The target was a putative GCN5-like N-acetyltransferase from Peptoclostridium.

Target sequence: MLSKGEKTLIRRMEREDVDAMVTWPPYEDPLLKDYSFPQFTHGERDVWYGIKNSGLKKCFTVLTISGEVIGYISLRNVNIFSKKAEMGIVFSPKYVDAGYGRDAIKAFLDYYFNGMKYKKLVLRVAAFNRRAYRCYLACGFKYVDKSYMKVNIKKSDIPKDEEFKREKVFIKRGDKIKALFYRMEIST

Starting minibinder sequence: MNLLDIIRELFAKVDDEDEVLLYIKAYREFLKETGRSDDGDAKTDPSDAARFLKILERFKEERKKEE

Computed backbone of the complex, before any changes:
Amino acid sequence: MLSKGEKTLIRRMEREDVDAMVTWPPYEDPLLKDYSFPQFTHGERDVWYGIKNSGLKKCFTVLTISGEVIGYISLRNVNIFSKKAEMGIVFSPKYVDAGYGRDAIKAFLDYYFNGMKYKKLVLRVAAFNRRAYRCYLACGFKYVDKSYMKVNIKKSDIPKDEEFKREKVFIKRGDKIKALFYRMEIST
Amino acid sequence: MNLLDIIRELFAKVDDEDEVLLYIKAYREFLKETGRSDDGDAKTDPSDAARFLKILERFKEERKKEE
Repeated sequence: MLSKGEKTLIRRMEREDVDAMVTWPPYEDPLLKDYSFPQFTHGERDVWYGIKNSGLKKCFTVLTISGEVIGYISLRNVNIFSKKAEMGIVFSPKYVDAGYGRDAIKAFLDYYFNGMKYKKLVLRVAAFNRRAYRCYLACGFKYVDKSYMKVNIKKSDIPKDEEFKREKVFIKRGDKIKALFYRMEIST
Repeated sequence: MNLLDIIRELFAKVDDEDEVLLYIKAYREFLKETGRSDDGDAKTDPSDAARFLKILERFKEERKKEE
């Protein structure tokens, strides 16, 4: 165990954790479908696990206190000299509403800054993922900049939300749909 | 060393999430083309790495055309 929050445990990812993650239900919200964990075959799980944990990349499993695998945190773009990395995070849709995300992120930040002795952590979050954006703010992340990124979202699935329209959360570039992403960071 | 080890070692610097999924797609196609078992049963033929890389490059070219 690397870190413990009030309701979550953080440890290094193990191969059998991927077997648990493929059992998660998919996200029902079409805007969030790319956060659903794919139903990989056994060999595909080996490939995914190997790539995600190769070189300087590291993944960490988020568990409930009872030991249920409910999410993972990944580090990429790791710089061992500047002590900086980029975080990705995925949770089972069953655990997105009850403070598990905030608890796990705070527990991971403690390990990241105090255990690993790293200095800066960055991430990108879709503007349409308002729950995640607010969660990162509450954990101490600060907005840095924004950019548009290609997304796999159908025009028919874009909500008719006046704030999304006013803020241009989605735009059309040729035949492609792009979404606004915020880059955020936290430093010690 | 098996194919999974070769994939891991050759591409330790893959940091793009879409590229990770591209590797999974290439692995899936490799199994289809070679008839090999998905359970990582594991002894590599020297030509396995070359075949996988050919498939991967094909899918990378296809992704570039879609951009």

All structures and effects on binding described here were computed rather than measured, and only experiments could confirm them.

The first step changed the binder's L21 to methionine, and L21M was predicted to be helpful. In the binder's second helix, leucine had only grazed F40 on a target loop, whereas methionine rested against it. Methionine is also hydrophobic but is longer and unbranched, which probably let it reach the aromatic ring. This design became the baseline.

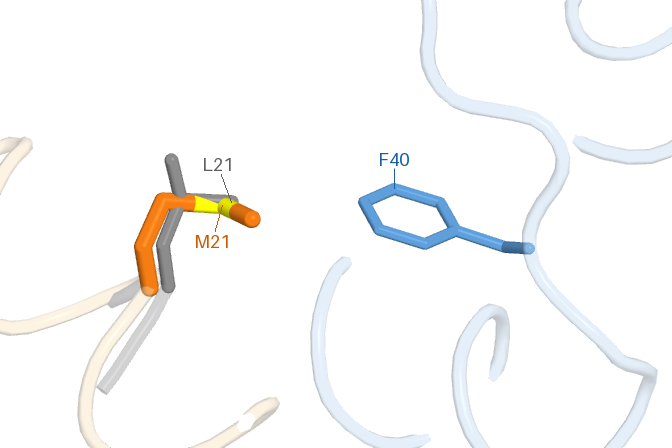
L21M is shown near the target's F40, with the old side chain in gray, the new one in orange and target residues in blue. Dashes in these pictures mark polar contacts in a single prediction; some don't hold up in repeat predictions, and the text doesn't count them.

R28F and D38R came next, and together they were far inferior by the score. R28, in the binder's second helix, had formed a salt bridge with the target's E44. Phenylalanine lay against the target's G43, E44 and V47 but had no charge to offer. The binder's loop residue D38 had hydrogen bonded to the target's T41 and to the backbone of H42 and G43, at the start of a helix. Arginine gave up those bonds, touching G43 and pairing with the target's D46 instead.

The binder's F11 also lost contact with the target's G50, and its Y27 with G43 and E44. The new contacts apparently did not make up for the old, though neither change could be blamed alone. The baseline stayed as it was.

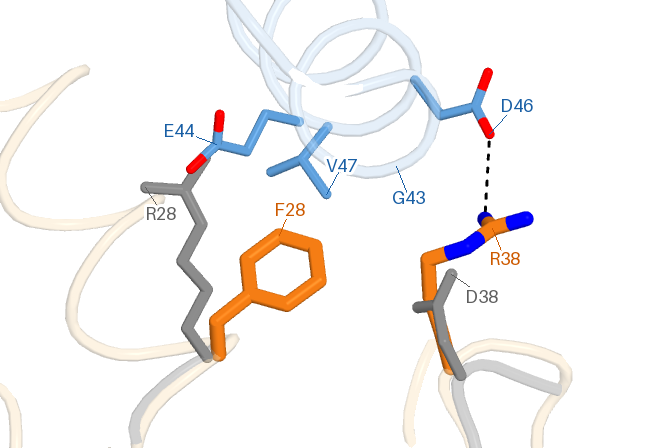
D38R and R28F are shown with the target's G43, E44, D46 and V47, with the old binder laid onto the new pose.

The combination of D16M, E17Y, Y23N and R28A was predicted to be strongly deleterious. No reliable bound arrangement emerged, so only the old contacts could be read. The binder's D16 had just brushed the target's R76, but E17 and R28 had formed salt bridges with the target's K52 and E44, and Y23 had leaned on its I51. Removing those charges while replacing an aromatic ring with a small polar group plausibly took away too much at once. The variant was discarded.

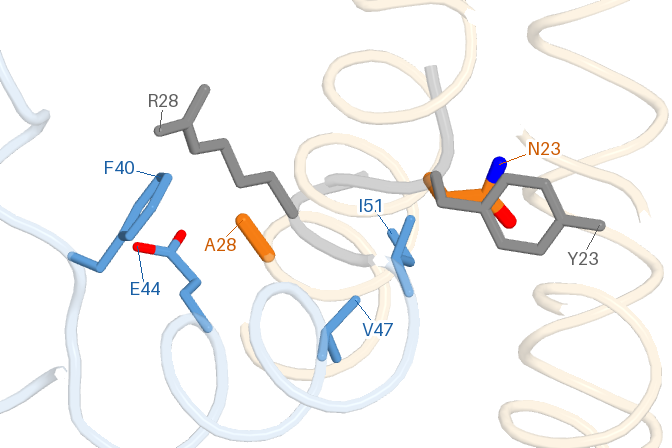
R28A and Y23N are shown with the target's F40, E44, V47 and I51.

On its own, D38L was predicted to be harmful. The binder's aspartate had bonded to the target's T41 and the H42 and G43 backbone, while leucine found no lasting contact. The binder's A12 also lost a backbone hydrogen bond to the target's S54. The first turn of a helix exposes backbone NH groups, which a carboxylate can satisfy and a hydrocarbon cannot. That likely explained the loss, and D38 was retained.

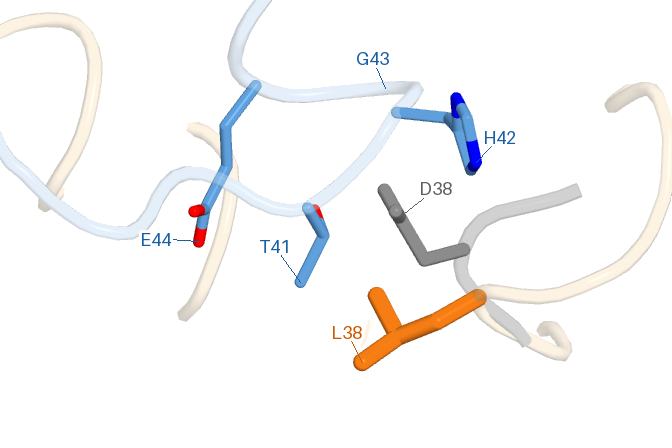
D38L is shown beside the target's T41, H42, G43 and E44.

The following step paired D18E with V20T, and the result was superior by the score. Both sat in the binder's second helix. Position 18 had no persistent target contact with either acid, and threonine at 20 touched the target's I51 just as the similarly shaped valine had. The binder's D15 actually lost its packing and hydrogen bond with the target's N77. Glutamate generally suits a helix better than aspartate, but the contacts did not explain the gain. Both changes entered the baseline.

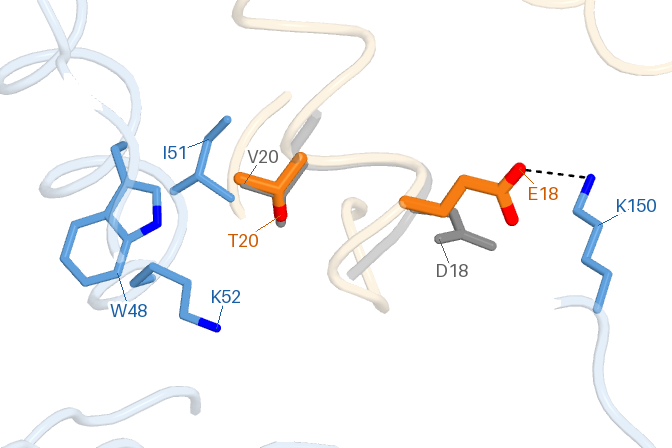
V20T and D18E are shown with the target's W48, I51, K52 and K150.

T20K with Y27H was predicted to be very harmful. The binder's T20 had sat against the target's I51, and its Y27 had covered G43, E44 and V47. The variant could not be placed on the target with confidence. A long, charged lysine may have suited the isoleucine poorly, and the smaller, more polar histidine may have covered less of the target helix. Either could have been responsible, and neither was kept.

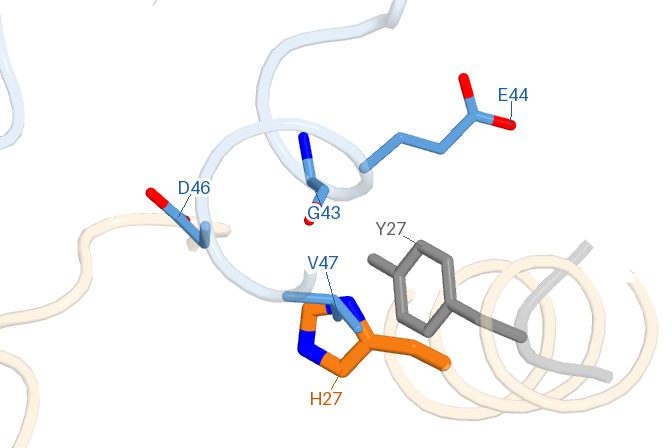
Y27H is shown with the target's G43, E44, D46 and V47.

R28F and D38R were then tried on the current baseline, and the prediction was strongly deleterious. As before, the binder's F28 lay on the target's G43, E44 and V47 without the E44 salt bridge, and R38 traded the hydrogen bonds at the helix start for a salt bridge with D46. The binder's A12 gained contact with the target's S54, but L4, F11 and Y23 came away from the target's D46, G50 and I51, respectively. Losses so far from the changed sites suggested that the whole binder had shifted. The pair was again set aside.

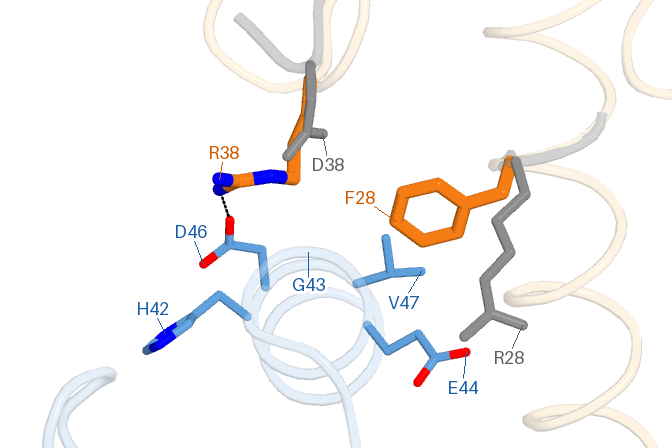
D38R and R28F are shown with the target's H42, G43, E44, D46 and V47, with the old binder laid onto the new pose.

A step combining L4A, Y27L, R63L and E66Y proved much inferior by the score. In the baseline, the binder's L4, in the first helix, had touched the target's D46 and V47, and Y27 had lain across G43, E44 and V47. In the binder's third helix, R63 had no regular partner and E66 made a backbone hydrogen bond to the target's K176. The variant had no dependable bound structure. Shrinking side chains that both met V47 was a possible cause, though no change was isolated, and the baseline stood.

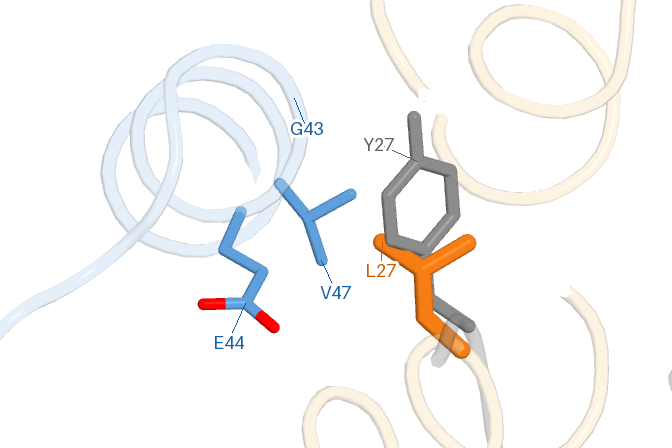
Y27L is shown with the target's G43, E44 and V47.

For M21E, the predicted effect was harmful. The binder's methionine had rested on the target's F40, and glutamate made no stable contact in its place. A carboxylate is costly to pull out of water and is a poor partner for the face of an aromatic ring. Taken with the leucine result, this suggested that position 21 needed both reach and nonpolar character. M21 remained.

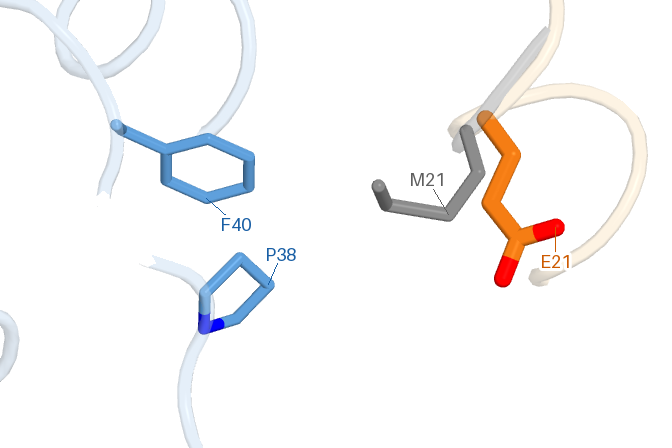
M21E is shown near the target's P38 and F40.

D15E and G40V, both in binder loops, were together predicted to be beneficial. Glutamate kept the backbone hydrogen bond that aspartate had made to the target's R76, and it also touched N77 and bonded to that residue's backbone, presumably thanks to its extra length. Glycine at 40 had made no consistent contact, whereas valine settled against the target's G43 and D46. Since the target's G43 has no side chain, it leaves room for a neighbor to approach the helix closely. Either change could have supplied the gain, and both joined the baseline.

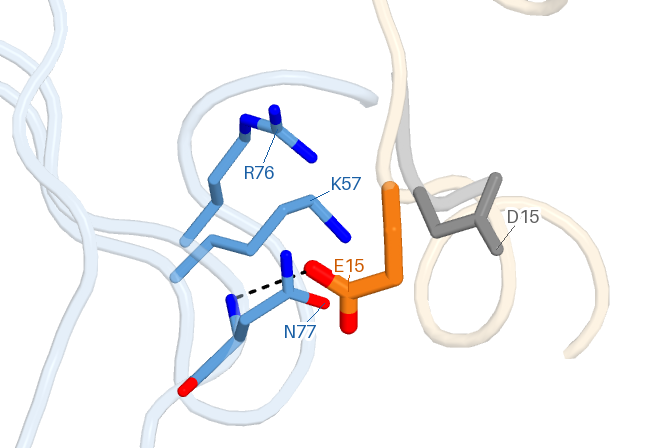
D15E is shown with the target's K57, R76 and N77.

Making A12G, E15V, E17T and R28D at once gave a design that was far inferior by the score. The binder's A12 had made backbone hydrogen bonds to the target's S54 and K57, E15 had engaged R76 and N77, and E17 and R28 had paired with K52 and E44. No trustworthy complex was predicted after the changes. Glycine may have loosened the end of the first helix, threonine could not sustain a salt bridge, and aspartate at 28 would have faced the like charge of the target's E44. All four changes were dropped.

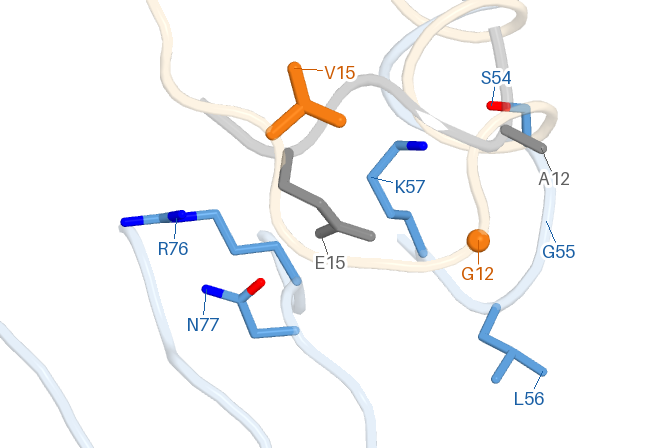
E15V and A12G are shown with the target's S54, G55, L56, K57, R76 and N77, with the variant laid onto the earlier design's pose.

T20V with D39S was predicted to be neutral. Valine met the target's I51 as threonine had, and the binder's loop position 39 stayed free of the target with either side chain. The binder's E15 gained contact with the target's K57, while its V40 lost contact with G43. Position 20 therefore seemed to accept either small branched residue. With no advantage shown, the baseline was unchanged.

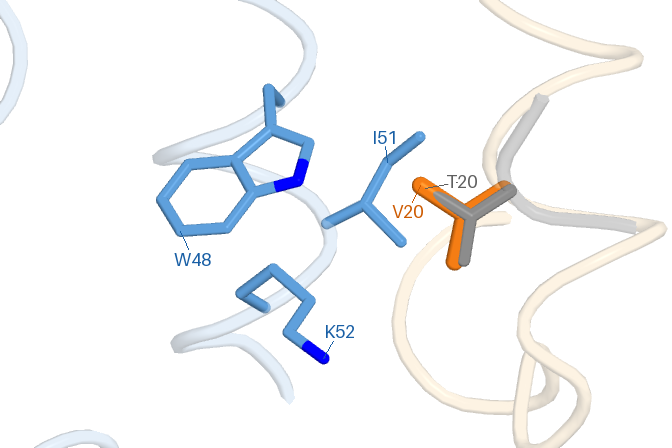
T20V is shown with the target's W48, I51 and K52.

The next step introduced I7M, D16S, Y23F and E67Q, and this set was superior by the score. In the binder's first helix, I7 no longer had a firm target contact by this stage, and methionine reached the target's V47. Phenylalanine at 23 kept tyrosine's contact with I51 and added V47. Serine at 16 only skimmed the target's R76, as aspartate had, and the terminal glutamine came into faint contact with K176.

The binder's E15 lost its bond to the target's R76 and its packing on N77. Fuller nonpolar coverage of V47 was a reasonable explanation for the net gain, although no single change could be credited. All four were carried forward.

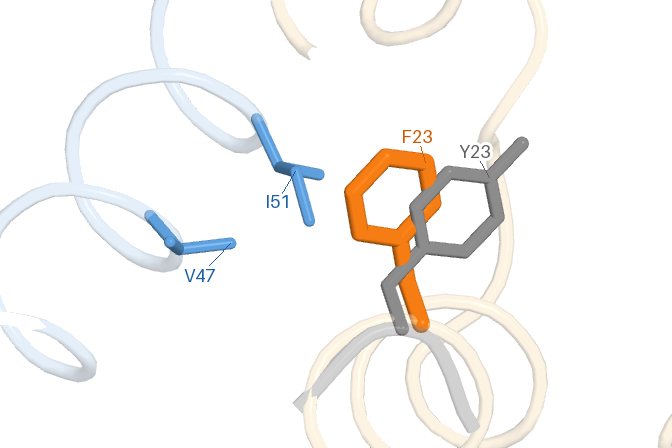
Y23F is shown with the target's V47 and I51.

K13E and D45T were predicted to be harmless. Neither position 13, in the binder's first helix, nor its loop position 45 held on to the target before or after, which probably explained why even a charge reversal mattered little. The binder's A12 lost its backbone bond to the target's S54 without evident cost. The changes were not adopted.

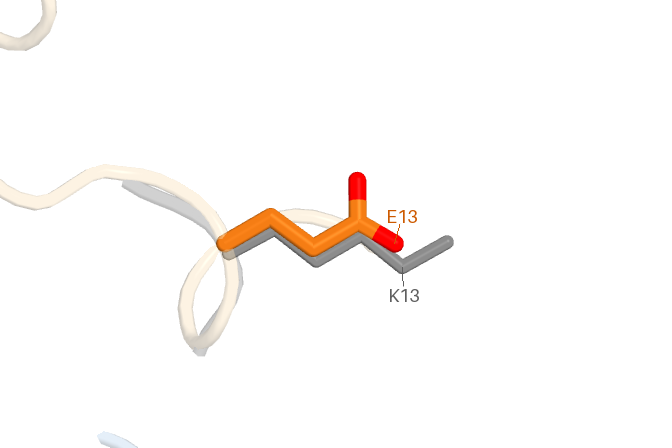
K13E is shown, with no target residue near enough to be drawn.

Pairing D45T with K64R also gave a neutral prediction. Position 45 again made no lasting contact, and the exchange of one positive side chain for another in the binder's third helix created none. The baseline was kept.

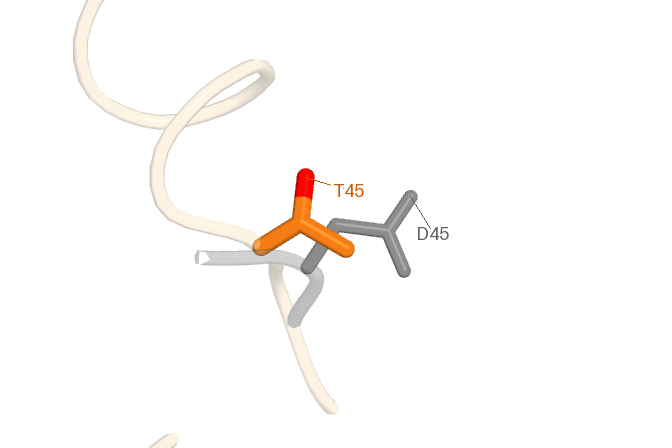
D45T is shown, with no target residue close enough to appear.

The single change E15Y left the design about level by the score. The binder's glutamate had hydrogen bonded to the backbone of the target's N77, whereas tyrosine only brushed R76. The bond between the binder's A12 and the target's S54 disappeared too. The N77 bond thus appeared dispensable in this design, a reminder that a visible hydrogen bond need not contribute much. E15 stayed in the baseline.

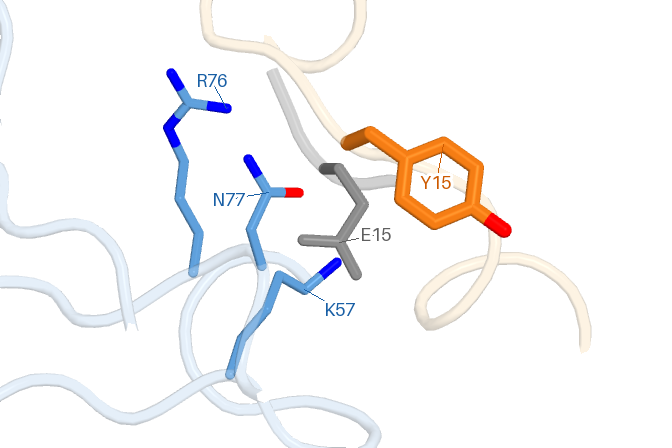
E15Y is shown with the target's K57, R76 and N77.

M7L together with D38Y was predicted to be deleterious. Leucine did not maintain methionine's contact with the target's V47. Tyrosine lay against the target's H42 and G43 and hydrogen bonded to D46, but it gave up aspartate's bonds at the helix start. The binder's V40 lost the target's G43 and D46, while its L4 gained D46 and its A12 gained a backbone bond to K57. The outcome fitted the earlier replacements of D38, though M7L may have shared the blame, and neither change was kept.

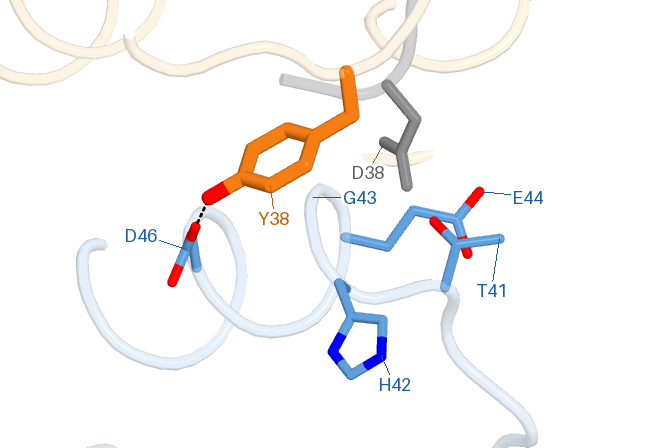
D38Y is shown with the target's T41, H42, G43, E44 and D46.

The best design overall was therefore the baseline that carried I7M, D15E, D16S, D18E, V20T, L21M, Y23F, G40V and E67Q. It was far superior to the start by the score, and its interface was predicted with confidence.

Final sequence: MNLLDIMRELFAKVESEEETMLFIKAYREFLKETGRSDDVDAKTDPSDAARFLKILERFKEERKKEQ

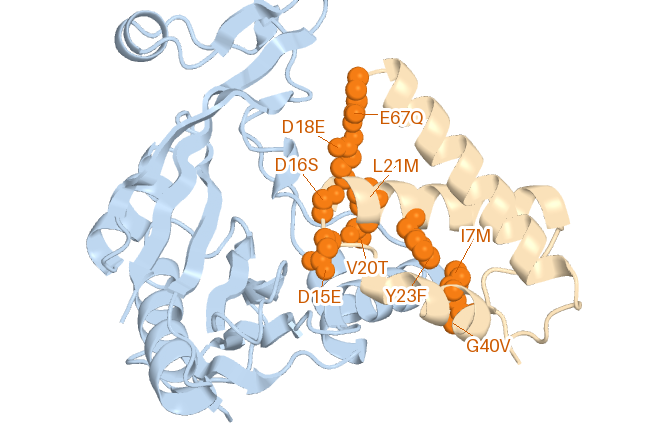
The final complex is shown with the target in pale blue, the binder in pale orange and the side chains that differ from the start as orange spheres.

The predictions favored a binder that covered the target helix from H42 to K52, and the loop before it, with mostly nonpolar side chains. The binder's M7, F11, F23 and Y27 surrounded the target's V47, while F11, V14, T20 and F23 met I51. Its I24 lay on the target's F40, E44 and W48, and V40 sat against G43 and D46. A long hydrophobic side chain was favored at binder position 21, where methionine reached the target's P38 and F40, and a small branched one suited position 20.

Around that patch, the predictions favored specific polar partners. The clearest was aspartate at binder position 38, bonded to the target's T41 and the start of the helix, since every variant that replaced it fared worse. The binder's E17 and R28 paired with the target's K52 and E44, and backbone bonds from F11, A12 and V14 held the S54 to K57 loop. Binder positions 13, 15, 39, 45 and 64 tolerated some substitutions. The predictions argued against an acid at 21 and against losing D38. They also disfavored removing the salt bridges or shrinking the rings at 23 and 27, though those changes were only ever tested alongside others.